# Mutating a minibinder against S-methyl-5-thioribose-1-phosphate isomerase

The binder covers a largely hydrophobic surface of S-methyl-5-thioribose-1-phosphate isomerase, formed by a β-sheet with an exposed edge and its neighbouring loops. All structures and binding effects here are computed rather than measured.

Target sequence: MKTGAVQWVIVGADRICANGDTANKIGTYQLAIAARHHGVRFMVVAPSSTVDMETVDGSQIEIEQRDPGELYGVGGTRTVAEGIAAWNPVFDVTPGELIDAIVTERGVILIPTVASMRAAFGG

Starting 68-residue binder: GYYKSKYGILIVYDNDPDSPTVIHDEDDSYRWYLDKKTEAVYLYDHKTDKDKKIADNAYDFVKKYALQ

The two are predicted to dock like this:
């Protein structure tokens, strides 16, 4: 990513939270960190249906991936060893603070925050 | 995979060398993709089964939507 020639990185998204935190394929978060470190802008492009205003931040997504058995509502607490062995993330989460723009068919959010996301998608 | 345009835009896509560079695809919504040959950016609408060119290249796409 080093060079003055790279100005933007463009990625997709599987789910965008109400605060702009973005779940995407494994490796996206590492790329966002690298982009910020090298002064390269980071853009997410996805349909507006990818935006989930019911999910307040990316920590909700991380909880879902860490404990897939929690959806049963049975047993509740799992052992640390089982939880570690069962944790197999399909996505990683990039904090909205590392994202310079979100582009959907509805328009552009140039700095995703709770306020700007709500203005675009919450009403 | 990665696609680096000659205009300084790096696009991250699924690792399928024979496909267009698919940025995102949602079954009941839209597919955003870049044609590797022309570098044009398209929006495919799954409901209408129609493509729409939204930019002539990745730089024009970014310029139109992020540098305003």
């Amino acid at each position: 990513m080093k060079t003055g020639a790279v100005q933007w990185v463009i990625v997709g998204a599987d789910r965008i939270c109400a605060n702009g935190d973005t779940a995407n394929k494994i490796g996206t978060y590492q790329l966002a960190i690298a982009a910020r470190h090298h002064g390269v802008r980071f853009m997410v492009v996805a349909p507006s249906s990818t935006v989930d205003m019911e999910t307040v931040d990316g920590s909700q997504i991380e909880i879902e991936q860490r404990d897939p058995g929690e959806l049963y509502g049975v047993g509740g607490t799992r052992t640390v060893a089982e939880g570690i062995a069962a944790w197999n993330p399909v996505f990683d989460v990039t904090p909205g603070e590392l994202i310079d723009a979100i582009v959907t068919e509805r328009g552009v959010i140039l700095i995703p925050t709770v306020a700007s996301m709500r203005a675009a998608f919450g009403g | 995979g990665y696609y680096k345009s000659k205009y300084g835009i790096l696009i991250v896509y699924d690792n399928d060398p024979d496909s267009p560079t698919v940025i995102h695809d949602e079954d009941d919504s839209y597919r955003w993709y870049l044609d590797k040959k022309t570098e044009a950016v398209y929006l495919y609408d799954h409901k209408t089964d129609k493509d729409k060119k939204i930019a002539d290249n990745a730089y024009d796409f970014v310029k139109k939507y992020a540098l305003q």

Binder residues 8 to 12 run along that edge, making backbone hydrogen bonds to target Gln7, Trp8 and Ile10. Each design mutates the best binder so far, called the parent. Residues belong to the binder unless marked as the target's.

## Arginine in place of Leu10, histidine in place of Ile23

This design is predicted to bind much more weakly than the parent. The original strand residues touch target Val9 and Ile10, respectively. Polar replacements may suit these hydrophobic partners poorly, but no reliable pose emerges to confirm it.

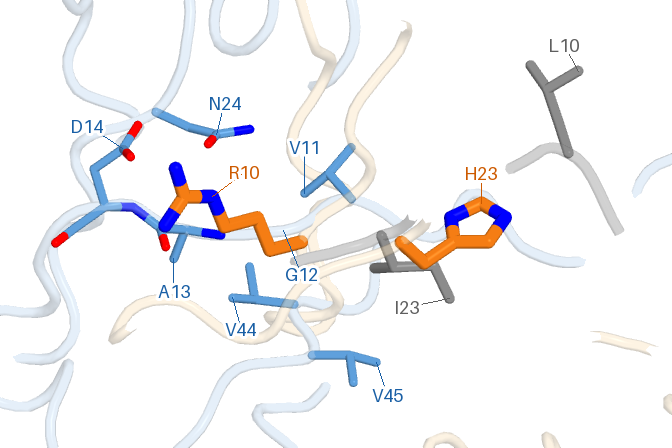
Arg10 and His23 overlaid on the parent's pose near target Val11 and Val45, with old side chains gray, new ones orange and target residues blue. Each close-up shows one of several predicted models, with close polar atoms joined by dashes; a bond that most other predictions lack is treated as absent in the text.

## Phenylalanine in place of Gly8, valine in place of Phe61

The pair comes out far behind in the prediction, with no dependable pose. Gly8 bonds to the target's edge, where a ring may not fit. Valine may also underfill the space where helix residue Phe61 meets target Ile10, Met43 and Val45.

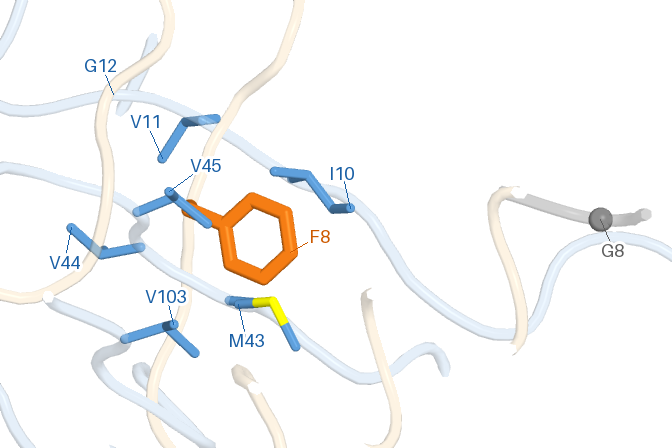
Phe8 overlaid on the parent's pose near target Ile10, Met43 and Val45.

## Phenylalanine in place of His24, glutamate in place of Asp51

This design is predicted to bind much more tightly and becomes the parent. His24 touches target Ala46 and Pro47 and hydrogen-bonds to the backbone of target Ala13. Phe24 instead lies against target Ile10 and Val45, while Asp25 takes over the bond.

The rearrangement plausibly adds hydrophobic burial while keeping a polar anchor. Position 51 makes no steady contact, though its contribution is not isolated.

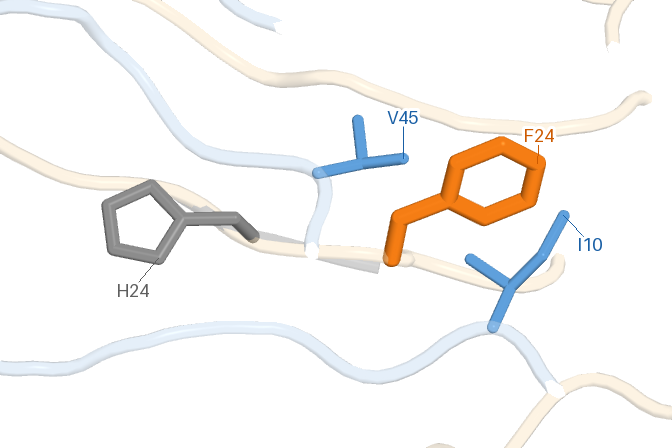
Phenylalanine in place of His24 beside target Ile10 and Val45, with the earlier binder overlaid on this design's pose.

## Threonine in place of Ser5, phenylalanine in place of Trp32

These mutations are predicted to be neutral and are not kept. Phe32 preserves most of tryptophan's packing but loses target Val103 and a hydrogen bond to the backbone of target Ala46, so a smaller ring may suffice. Position 5 has no lasting contact.

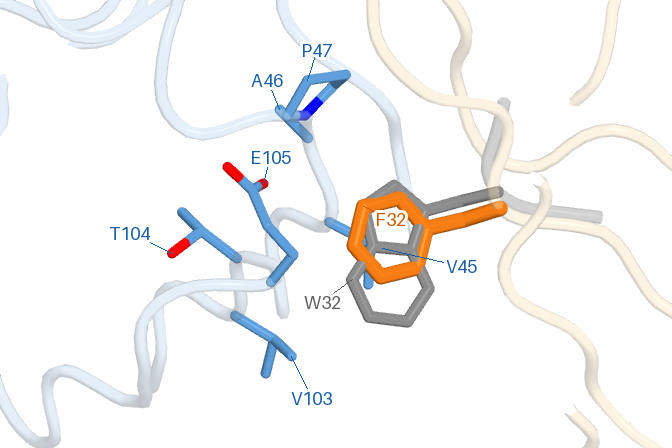
Phenylalanine in place of Trp32 among target Val45, Ala46 and Glu105.

## Asparagine in place of Tyr30, leucine in place of Val62

Predicted binding is much weaker. Tyr30 rests against target Pro47 and Glu105, whereas asparagine only grazes the latter. Leu62 adds target Ile10 to its contacts, apparently too little to offset lost ring packing and hydrogen bonds from Ser29 and Trp32.

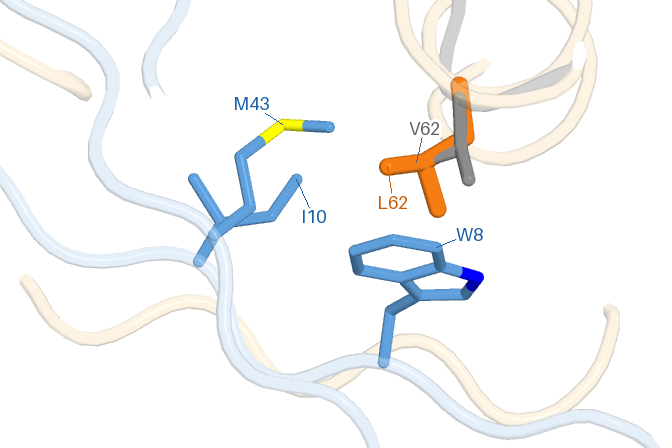
Leucine in place of Val62 beside target Trp8, Ile10 and Met43.

## Glutamate in place of Asp14, tyrosine in place of Asp25

The combination is predicted to be strongly deleterious. Glu14 retains the salt bridge to target Lys25. Tyr25 gives up the bond to target Ala13, and Asp27 and Ser29 release target Ser49, suggesting that the ring displaces the adjoining loop.

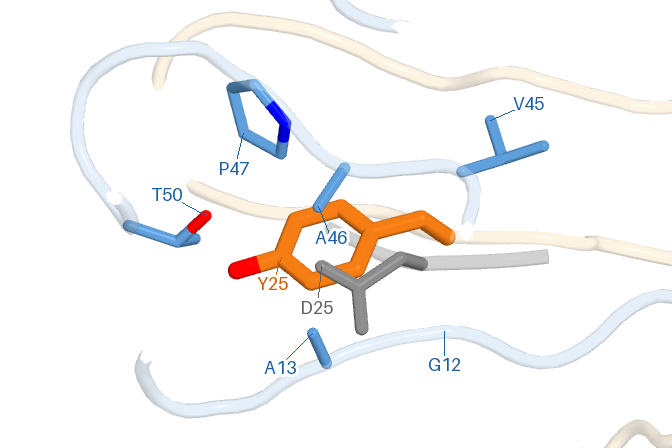
Tyrosine in place of Asp25 near target Ala13, Ala46 and Pro47.

## Proline in place of Lys4, leucine in place of Val12

The prediction is about level, so the parent stays. Leu12 keeps the backbone pairing and additionally reaches target Lys25, Thr28 and Leu31, while position 4 stays off the interface. More contacts need not mean tighter predicted binding.

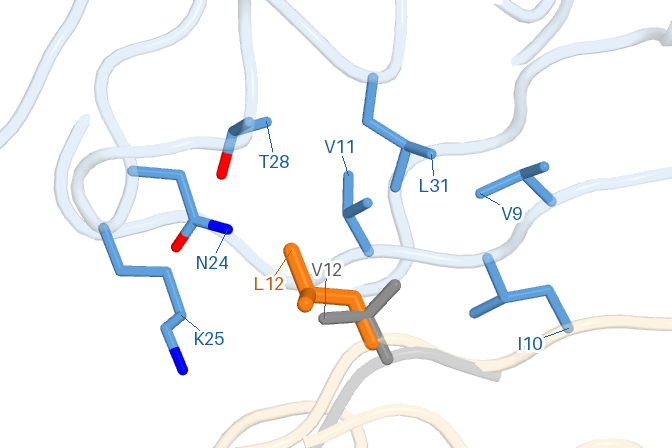
Leucine in place of Val12 near target Val11, Lys25 and Leu31.

## Valine in place of Leu10, alanine in place of Val12

This design comes out behind in the prediction. Backbone pairing survives, but Val10 trades target Val9 for target Val6, and Ala12 loses target Val11. The shorter side chains probably cover the sheet less well.

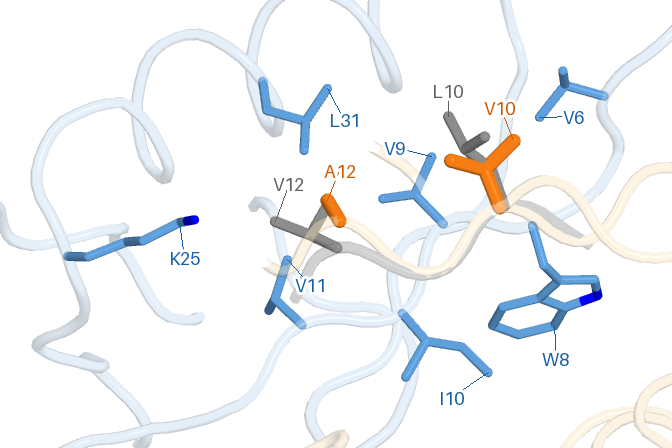
Valine and alanine in place of Leu10 and Val12, along target Val9 and Val11.

## Phenylalanine in place of Asp25, arginine in place of Glu26

Much weaker binding is predicted. Phenylalanine's side chain cannot hydrogen-bond to target Ala13, and Ser29 and Trp32 lose their bonds too. Arg26 gives up only a glancing contact with target Pro47, so suspicion falls again on a ring at position 25.

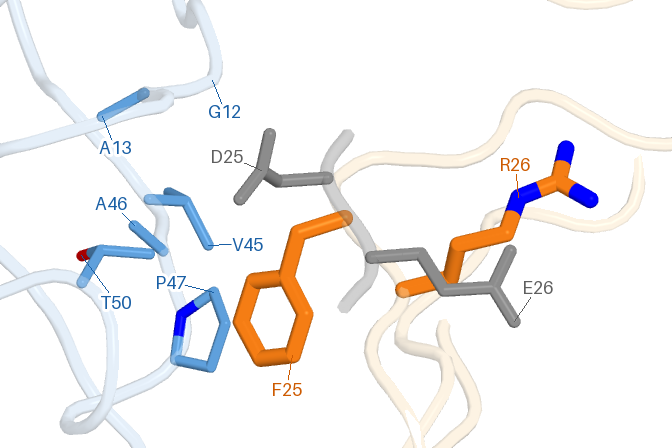
Phenylalanine and arginine in place of Asp25 and Glu26, with target Ala13 and Pro47.

## Methionine in place of Leu10, tyrosine in place of Phe24

The prediction puts this pair far behind. Met10 keeps leucine's contacts and adds target Leu31. Tyr24 leaves target Ile10 and Val45 for target Ala46 and Pro47, and Asp25 loses its hydrogen bond. Perhaps the added hydroxyl resists burial.

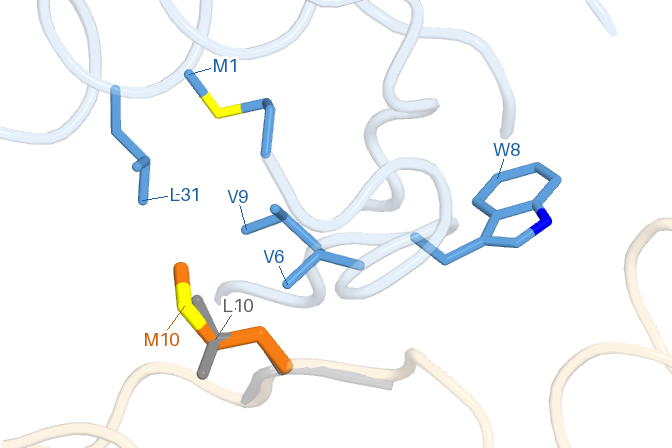
Methionine in place of Leu10 near target Val9 and Leu31.

## Leucine in place of Ile9, aspartate in place of Glu26

These mutations are predicted to be strongly deleterious. Ile9 sits against target Trp8 and Ile10, while Glu26 merely brushes target Pro47. Isoleucine's β-branching may favor the strand, but without a trustworthy pose, contacts cannot explain the drop.

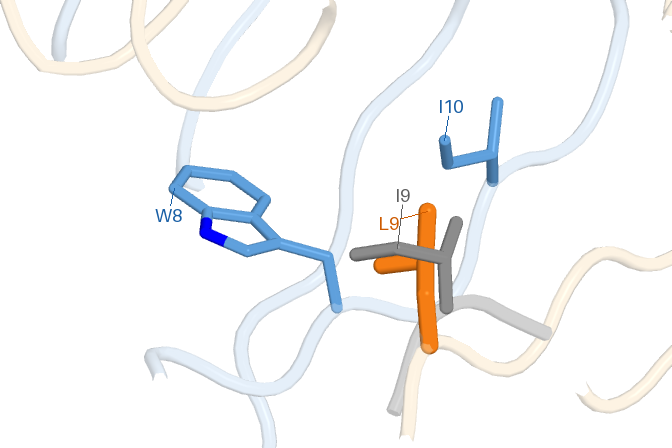
Leucine in place of Ile9, with target Trp8 and Ile10.

## Tryptophan in place of Lys4, histidine in place of Tyr30

Predicted binding is essentially unchanged, and neither mutation is kept. Trp4 scarcely reaches target Val6. His30 retains tyrosine's packing against target Pro47 and Glu105, suggesting that another flat ring can serve here.

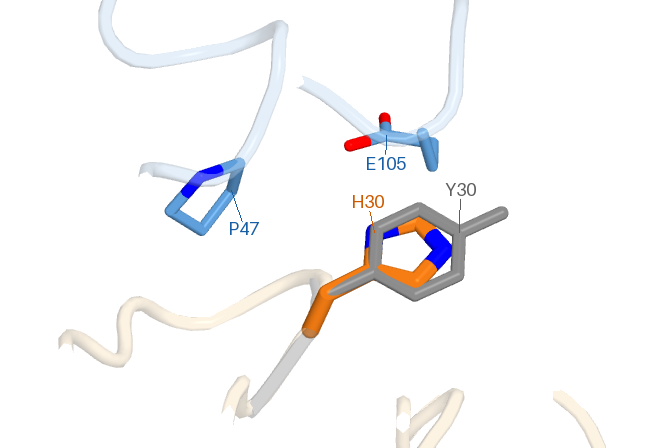
Histidine in place of Tyr30 beside target Pro47 and Glu105.

## Asparagine in place of Asp14, lysine in place of Ala66

This design is predicted to bind more weakly. Asn14 reduces the salt bridge with target Lys25 to a hydrogen bond. Lys66 loses alanine's contact with target Trp8 and brings positive charge near target Arg41. Both changes plausibly worsen the electrostatics.

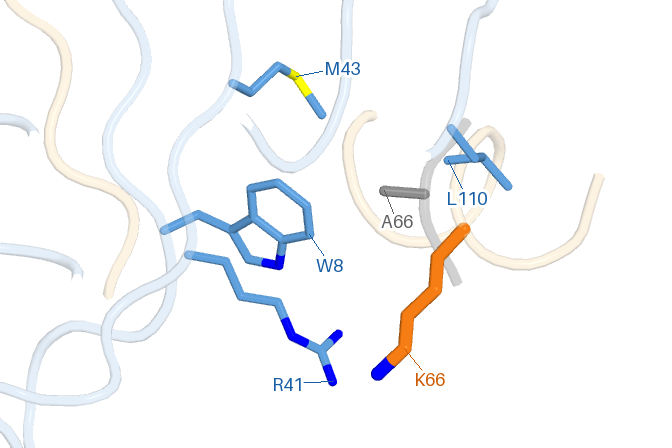
Lysine in place of Ala66 near target Trp8 and Arg41.

## Glutamate in place of Asp25, glutamine in place of Ala66

The pair falls behind in the prediction. Gln66 still touches target Trp8. The longer Glu25 loses the bond to target Ala13 and approaches negatively charged target Asp14, so side-chain length appears to matter here.

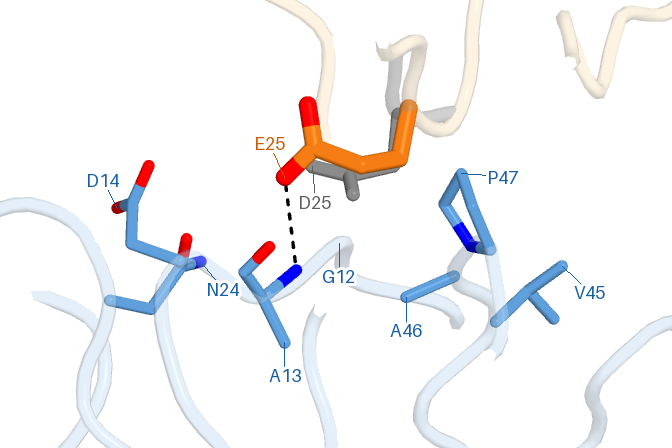
Glutamate in place of Asp25 near target Ala13 and Asp14.

## Asparagine in place of Asp28, glycine in place of Ser29

Binding is predicted to weaken sharply. Position 28 has no steady contact either way, but Gly29 loses serine's hydrogen bond to target Ser49. Phe24 slips off target Ile10 and Asp25 releases target Ala13, possibly because a looser loop unsettles their strand.

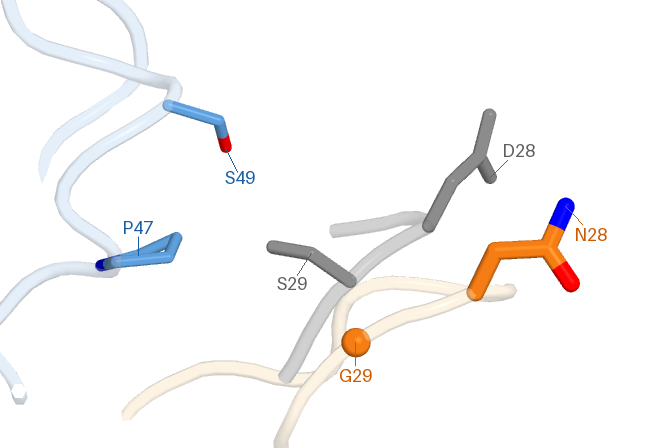
Asparagine and glycine in place of Asp28 and Ser29, with target Pro47 and Ser49.

## Histidine in place of Lys4, methionine in place of Leu67

This design comes out ahead in the prediction and becomes the parent. Leu67 only skims target Trp8 and Arg41, whereas flexible methionine settles against the tryptophan ring. That may explain the gain, although His4, without steady contacts, could contribute indirectly.

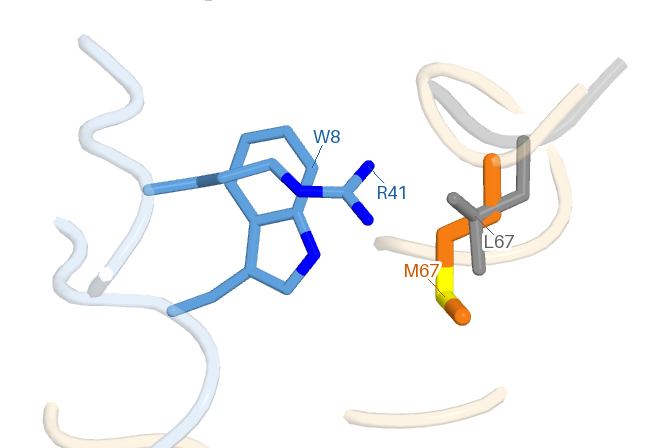
Methionine in place of Leu67 near target Trp8 and Arg41.

## Glycine in place of Phe24, glutamate in place of Ala66

Together these are predicted to be strongly deleterious. Glu66 gains a hydrogen bond to target Trp8 and a salt bridge to target Arg41. However, Gly24 forfeits nearly all the ring's packing and Asp25 loses its hydrogen bond, which probably outweighs those gains.

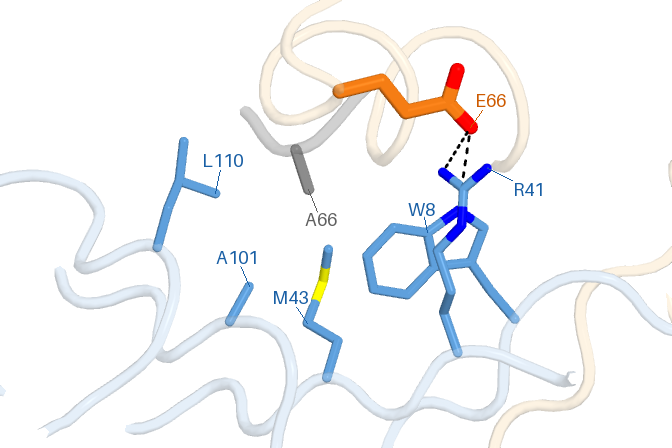
Glutamate in place of Ala66 beside target Trp8 and Arg41.

## Methionine in place of Leu10, phenylalanine in place of Tyr65

The pair is predicted to be neutral and is not adopted. Phe65 keeps tyrosine's contacts with target Val103 and Val108, so the hydroxyl seems dispensable. Met10 again adds target Leu31, and its tolerance here points to Tyr24 as the likelier problem in their earlier pairing.

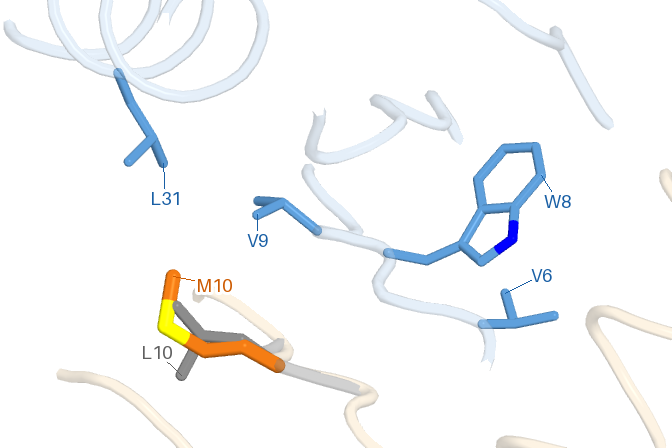
Methionine in place of Leu10 among target Val6, Val9 and Leu31.

## What the target wants from a binder

Best design overall: GYYHSKYGILIVYDNDPDSPTVIFDEDDSYRWYLDKKTEAVYLYDHKTDKEKKIADNAYDFVKKYAMQ

It carries histidine in place of Lys4, phenylalanine in place of His24, glutamate in place of Asp51 and methionine in place of Leu67. It is predicted to bind much more tightly than the start, with a confidently modelled interface.

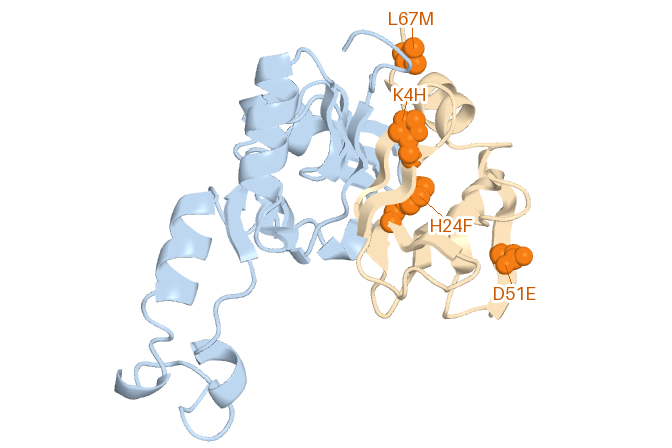
The final complex, with the target pale blue, the binder pale orange and mutated side chains as orange spheres.

The predictions favor a hydrophobic strand paired with the target's sheet edge, with isoleucine at 9, leucine or methionine at 10 and valine or leucine at 12. They favor Phe24 over target Ile10 and Val45, rings at 30, 32, 61 and 65, and Met67 against target Trp8. The preferred polar anchors are Asp14, Asp25 and Ser29, facing target Lys25, Ala13 and Ser49, respectively.

Designs fare worse in the predictions when they enlarge Gly8 or Asp25, replace Phe24 or Ser29, shrink or charge the pairing strand's side chains, remove the rings at 30 or 61, or put lysine near target Arg41. Because the mutations come in pairs, each single-position preference remains an inference.